# Binding around an exposed tryptophan on a Stachybotrys Ecp2-domain protein

A tryptophan stood out from a strand of the target, an Ecp2 effector protein domain-containing protein from Stachybotrys. Beside it ran a long loop bearing both acidic and nonpolar side chains. The binder was a minibinder of 66 residues.

Target sequence: MRVSGLLAIVPLIAGVQSQGVGVGVKFEVSTNLEDCNAARPFVGWAGWYDDVDECNQLLDPVPNPRYGNAARATLVNPGWAVELFSELNCWGDSIYLDTPYACEATASGAVLHSWRLVRT

Starting binder sequence: QYNYYEVQEEPEGIRLYLEALARYGMRDDVIKFAEKKLRRAAGDPELQALIRRTLARVLREMAEAQ

Computed backbone of the complex, before any changes:
Amino acid sequence: MRVSGLLAIVPLIAGVQSQGVGVGVKFEVSTNLEDCNAARPFVGWAGWYDDVDECNQLLDPVPNPRYGNAARATLVNPGWAVELFSELNCWGDSIYLDTPYACEATASGAVLHSWRLVRT
Amino acid sequence: QYNYYEVQEEPEGIRLYLEALARYGMRDDVIKFAEKKLRRAAGDPELQALIRRTLARVLREMAEAQ
């Protein structure tokens, strides 16, 4: 009688942390476009499918917060993009990330303060 | 450089972001983020406890700063 391997597989689901599963876009924020183009970000974030259209405040969680006006995606799943905004609560001037490793910066140089994952 | 993507689902990353939101006085965002992470932490009582402790602490600190 052959013993099924199904019992051995079940615990692996509980132990697997997300490695980009359920993520529409990963992106990084840089102080300015020059730093972005030189691959010198100071913080990175991920937009999860379940959080589509939810506004997120873009805060550097370190004691001496850093600010930036440029960002680039590092992963973009087809059909997804990220909007980043110069004001809190997804207001103000914006940039749109839909292409991996393509840096965008606010036209005015305004610091980015919020973001959201969107469907394209 | 510090990349929040690699730590944002880990206890330290969640705590740091809740503390950042609280430092900026964003009480509604603190509550929403904590509730979202509690839902995703179903089946992880240690992480749930951390999120709840952090939430209670930062809300208390925000109230005291008023």

Nothing was measured in a laboratory; every structure and every effect was a computed prediction.

At the start, the binder's N-terminal loop lay along the target strand carrying that tryptophan, W45. Helix 1 covered target Q57, L59 and P61, while helix 2 offered positive charges to target D51 and E54. Each design was made from, and compared with, the parent sequence, meaning the best one so far.

## Helix 1 and the target's nonpolar patch

L16F, in helix 1, was predicted to leave binding about the same and was not retained. Phenylalanine rested on target P61 as leucine had, suggesting that either large nonpolar side chain could cover the proline ring.

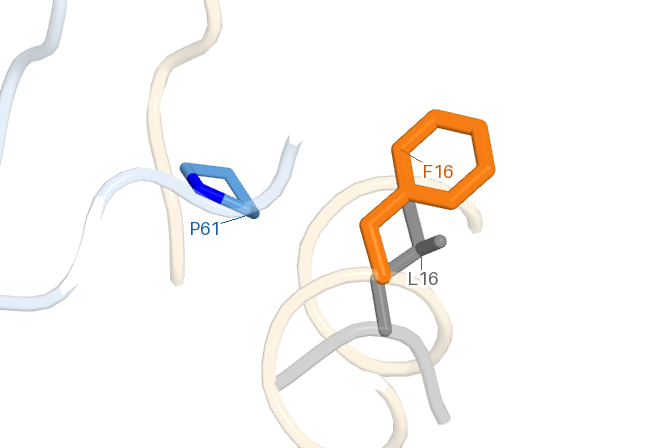
L16F beside target P61, with the old side chain in gray, the new one in orange and the target in blue. Each close-up shows one of several predicted models, with close polar atoms joined by dashes; some don't hold up in repeat predictions, and the text doesn't count them.

N3T+A20W was expected to hurt binding. In the binder's loop, T3 gained a backbone hydrogen bond to target R66. In helix 1, A20 had sat against target L59, whereas tryptophan reached P61, V62, P63 and P65, and the binder shifted. The bulky ring may have displaced it, though neither edit was tested alone.

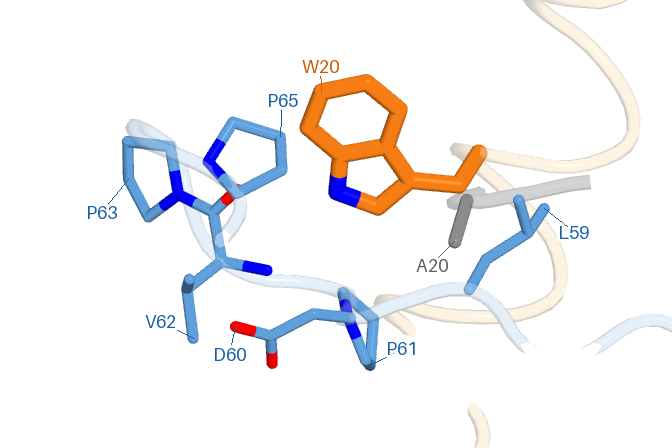
A20W among target L59, D60, P61, V62, P63 and P65.

Y17M made little difference to predicted binding, and the parent sequence stood. The helix 1 tyrosine had contacted target W45 and L59 and hydrogen-bonded to the Q57 backbone. Methionine gave up that bond but also reached target P61, perhaps a roughly even trade.

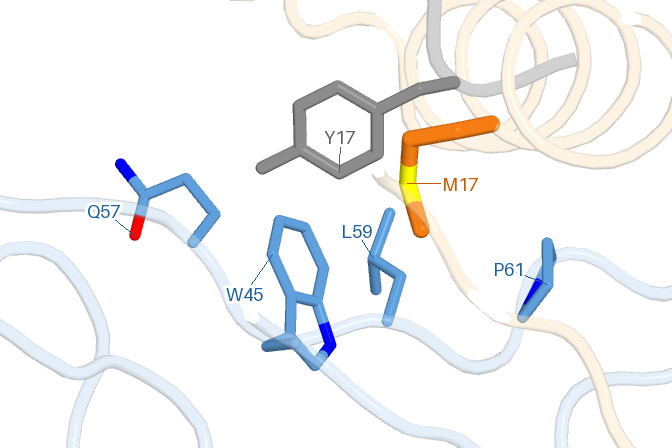
Y17M with target W45, Q57, L59 and P61.

Y17W+R23K was predicted to weaken binding. Binder W17 met the same target residues as the tolerated methionine, so those contacts did not explain the decline. The rigid indole may have fitted less well, or binder R23's faint contact with target D60, P61 and V62, which lysine lacked, may have mattered.

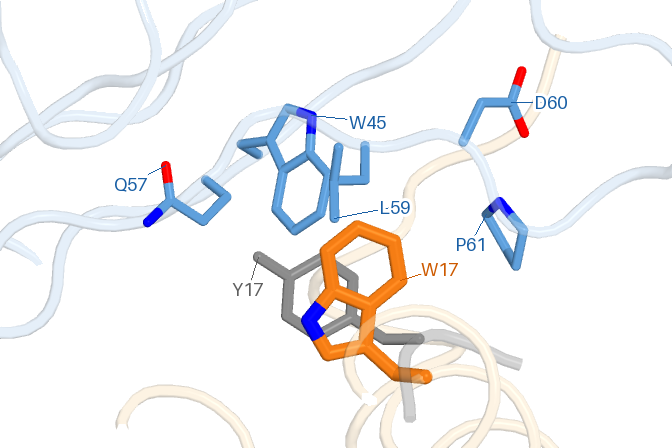
Y17W with target W45, Q57, L59, D60 and P61.

Y17T+R40K was also expected to hurt. Binder Y17 had covered target W45 and L59, while R40 in helix 2 had leaned on target W48 and paired with D51. The edited binder could not be placed reliably, leaving its contacts and the cause uncertain.

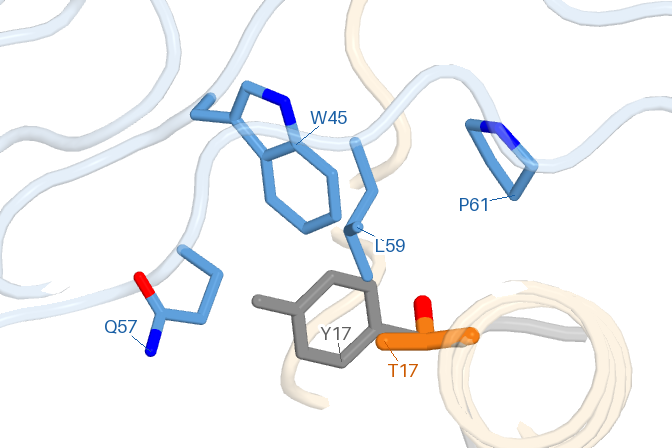
Y17T near target W45, Q57, L59 and P61.

## The N-terminal loop and the target strand

V7A+R23Y was predicted to strengthen binding greatly, and both edits entered the parent sequence. Binder V7 had made no lasting contact, but alanine settled against target W45 and formed a backbone-to-backbone hydrogen bond with G44. In helix 1, Y23 lay against target V62, which arginine had only grazed. The binder shifted, and its Y2 and N3 gained backbone hydrogen bonds to target R66. A small methyl group plausibly let the main chains approach, although the credit could not be divided between the edits.

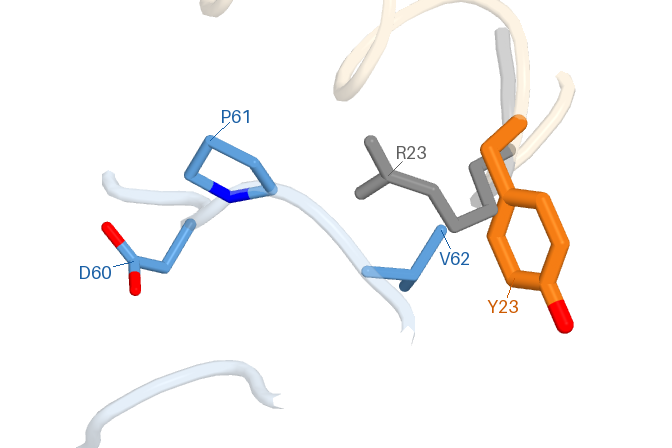
R23Y beside target D60, P61 and V62.

Q8S was expected to help substantially and was carried forward too. Like glutamine, serine contacted target W45 and A46 and hydrogen-bonded to the A46 backbone. The differences lay nearby, where binder E9 came to rest on target W48 and binder E6 eased away from G44. The shorter side chain may have held the same bond with less crowding or less loss of flexibility.

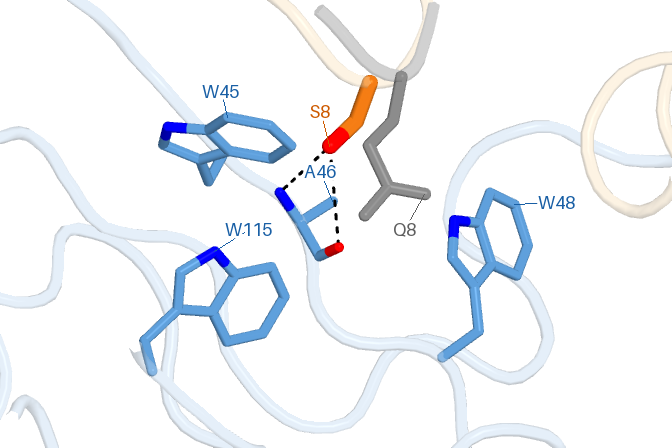
Q8S with target W45, A46, W48 and W115.

With E9R, predicted binding weakened sharply. The loop glutamate had formed a salt bridge with target K26 and lain against W48; arginine kept neither contact. Reversing the charge probably turned attraction to that lysine into repulsion. Binder Y5 also lost its hydrogen bonds to target F42 and D60.

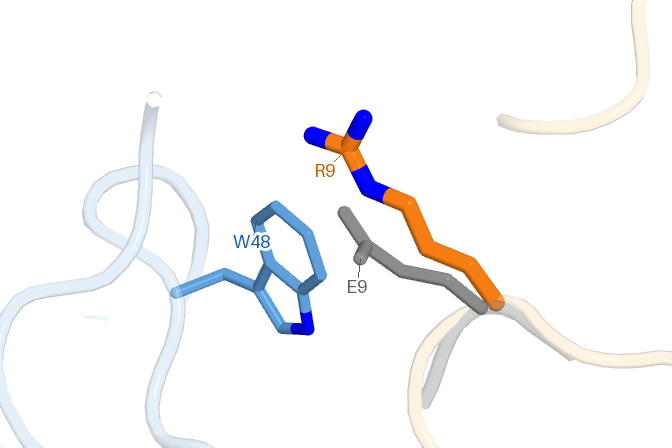
E9R near target W48, with the old binder overlaid on the new pose.

Y2F+L50F was expected to hurt considerably. Binder F2 gained contact with target F42, while position 50, in helix 3, stayed off the interface. Further along the loop, S8 and E9 lost their packing against target A46 and W48. Either a repositioned N-terminus or a disturbed binder fold could have been responsible.

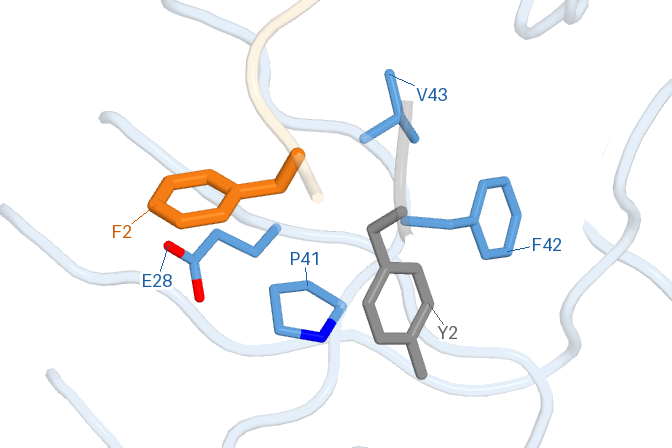
Y2F with target E28, P41, F42 and V43, with the old binder overlaid on the new pose.

## Around target W45 and P61

L16A+F33L was predicted to weaken binding markedly. Binder A16 still reached target P61, but leucine in helix 2 lost F33's contact with target W45. Binder Y5 also let go of target D60 and P61. Shrinking both side chains probably left this nonpolar surface poorly covered.

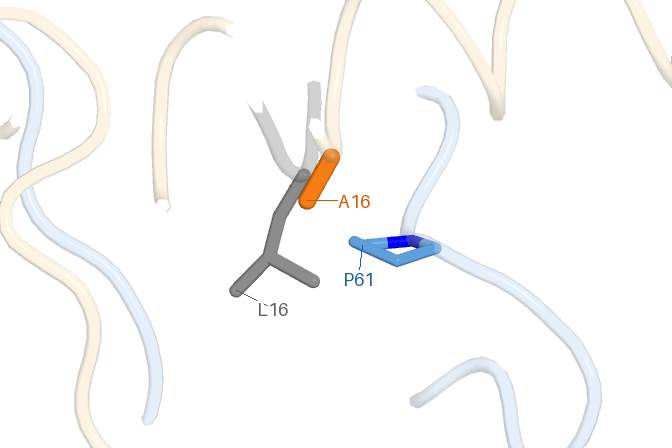
L16A beside target P61.

For N3P+A7L, the prediction was much weaker binding. Proline, which has no amide hydrogen, lost binder N3's backbone hydrogen bond to target R66. Binder L7 kept the bond to target G44 and added contacts with V43 and P61, but binder Y5 lost its hold on target F42, V43 and D60. Leucine may have competed with that tyrosine for space, though proline could also have distorted the loop.

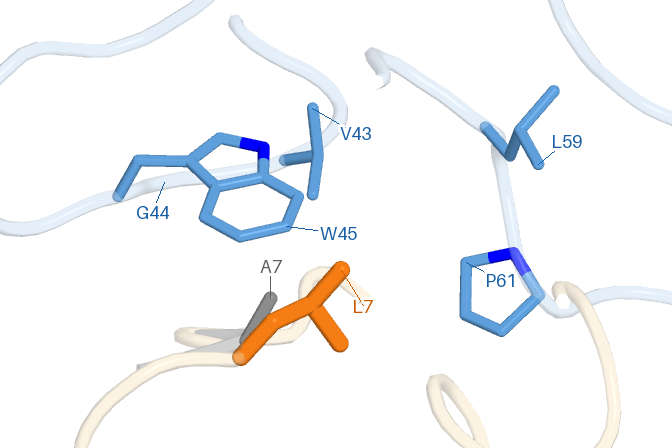
A7L among target V43, G44, W45, L59 and P61.

E6Q+A7T was expected to hurt badly. Binder position 6 remained peripheral, but T7 lost alanine's contacts with target G44 and W45, and binder E9 parted from target K26 and W48. Threonine branches close to the backbone, like the original valine, which also failed to engage. That shape may have hindered strand pairing, although the charge removed at position 6 could have contributed.

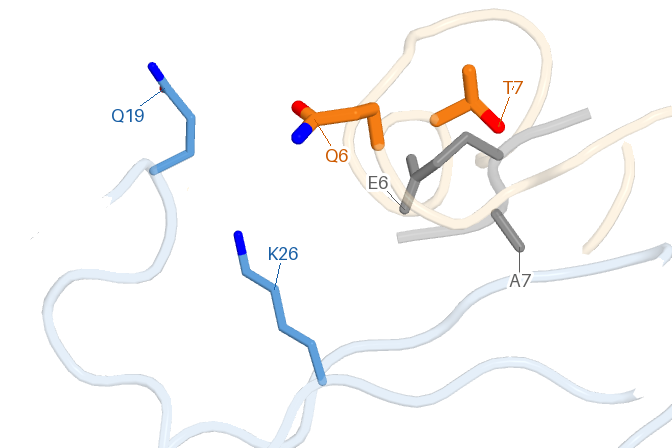
E6Q+A7T with target Q19 and K26, with the old binder overlaid on the new pose.

E6D+A42G left predicted binding essentially unchanged and was not kept. Binder D6 preserved the negative charge and only brushed target G44, while binder loop position 42 had no stable target contact before or after.

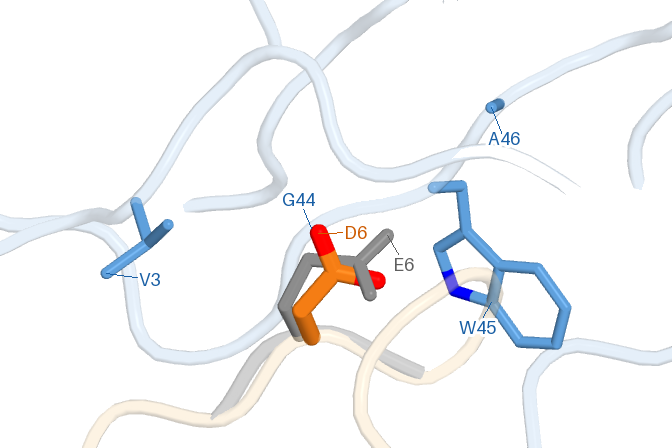
E6D near target V3, G44, W45 and A46.

## The target's long loop and neighbouring strand

A20S+K36F was predicted to weaken binding greatly. In helix 2, K36 had formed salt bridges with target D51 and E54; phenylalanine touched W48 and D51 but offered no charge. New hydrogen bonds from binder S20 to the target's L59 and D60 backbone, and a bridge from binder K32 to target E54, did not rescue the design. Losing the lysine was a plausible cause, though not an isolated one.

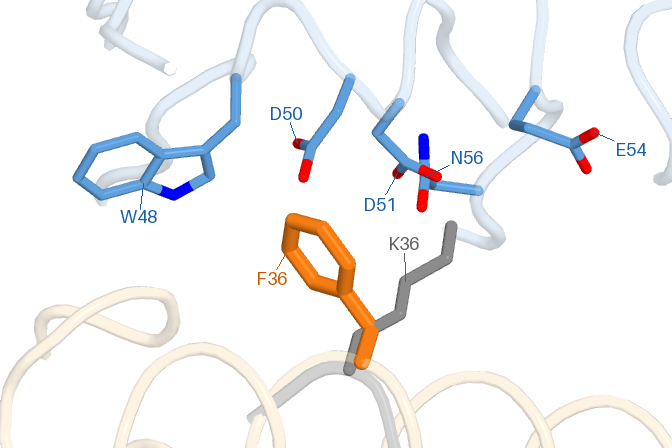
K36F with target W48, D50, D51, E54 and N56.

L16T alone was expected to hurt severely. Threonine still contacted target P61, but binder Y5 no longer did, as in the design containing L16A. Given the earlier tolerance of phenylalanine, position 16 appeared to need nonpolar bulk, perhaps to support Y5 against the proline.

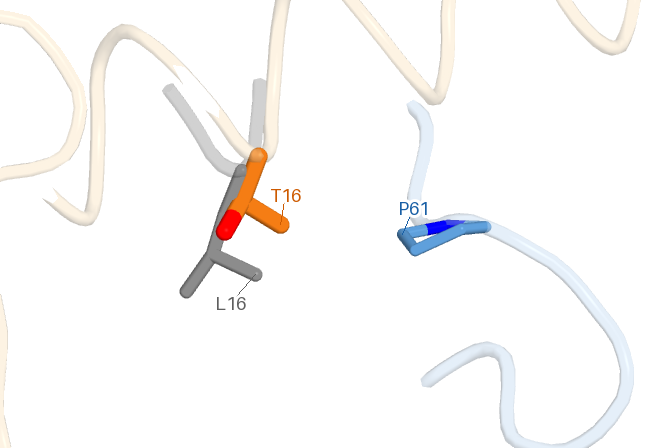
L16T beside target P61.

Y5E brought a steep fall in predicted binding. The tyrosine had paired its backbone with target F42 and G44, covered V43 and P61, and hydrogen-bonded to D60. Glutamate kept only the G44 bond, and binder N3, S8 and E9 lost contacts as well. A carboxylate probably suited neither the nonpolar surface nor the nearby aspartate.

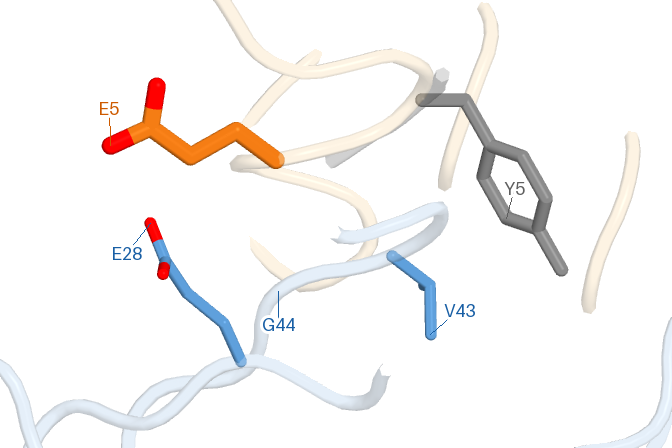
Y5E with target E28, V43 and G44, with the old binder overlaid on the new pose.

M26N+K36Y was expected to hurt a great deal. Binder M26, in the loop after helix 1, had lain against target Q57 and L59, and binder K36 had paired with target D51 and E54. No dependable arrangement emerged for this complex, so lost packing and charge pairing remained conjecture.

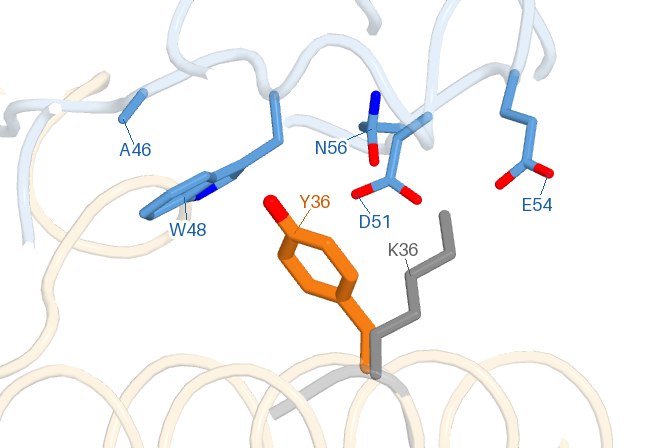
K36Y near target A46, W48, D51, E54 and N56, with the variant overlaid on the earlier design's pose.

N3Q+Y24L was predicted to weaken binding substantially. Binder Q3 preserved the backbone hydrogen bond to target R66. In helix 1, Y24 had spanned target L59 and V62, whereas leucine reached only L59. The smaller footprint offered the clearer explanation, without excluding an effect of N3Q.

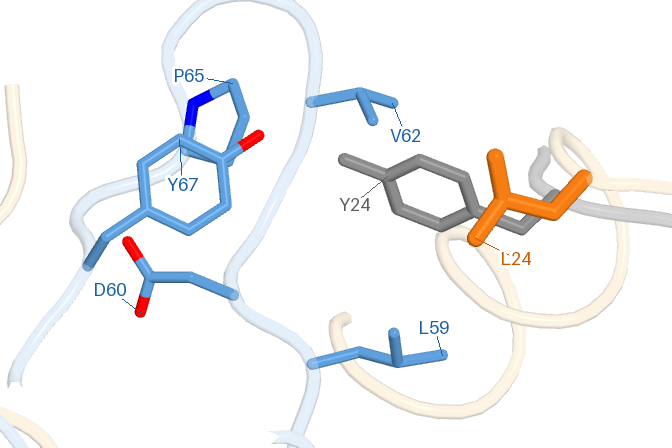
Y24L among target L59, D60, V62, P65 and Y67.

Y5A+R40K was expected to hurt heavily. Binder A5 merely skimmed target G44, losing even the tyrosine's backbone bonds, which suggested that the ring helped position the main chain. Binder K40 retained arginine's salt bridges to target D50 and D51 but not its contact with W48, so both edits may have contributed.

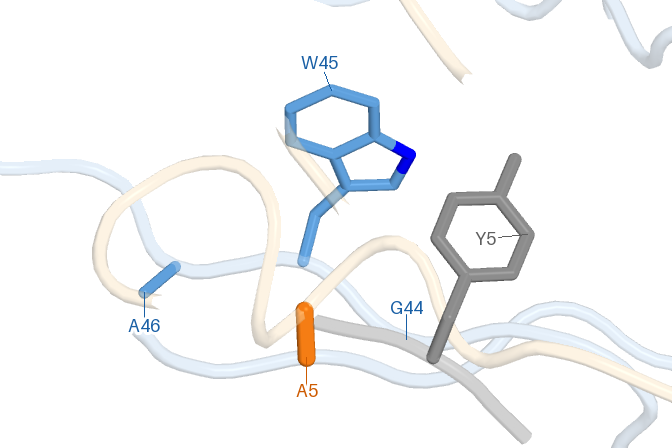
Y5A with target G44, W45 and A46, with the old binder overlaid on the new pose.

## The interface as a whole

The best design carried V7A+Q8S+R23Y. Its interface was modelled with confidence, and it was predicted to bind far better than the starting binder.

Final binder sequence: QYNYYEASEEPEGIRLYLEALAYYGMRDDVIKFAEKKLRRAAGDPELQALIRRTLARVLREMAEAQ

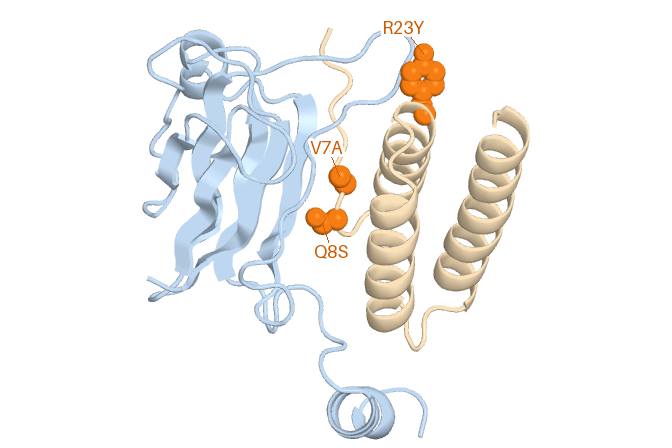
The final complex, with the target in pale blue, the binder in pale orange and the side chains that differ from the start as orange spheres.

The predictions favored a binder loop lying closely along the target strand from F42 to A46. That loop worked best with tyrosine at position 5, small residues at 7 and 8 (alanine and serine), and glutamate at 9 facing target K26. On helix 1, they favored nonpolar bulk at 16 over target P61 and, on the evidence of paired edits, aromatic rings at 23 and 24 near V62. Binder Y17 and F33 covered target W45, binder M26 met Q57 and L59, and the positively charged binder residues K36 and R40 complemented target D50, D51 and E54.

Phenylalanine at binder position 16, methionine at 17 and mild edits at 6 and 42 were tolerated where tried. The predictions argued most directly against glutamate at 5, arginine at 9 and threonine at 16. Paired edits also cautioned against larger or branched residues at 7, tryptophan at 20 and loss of the charge at 36.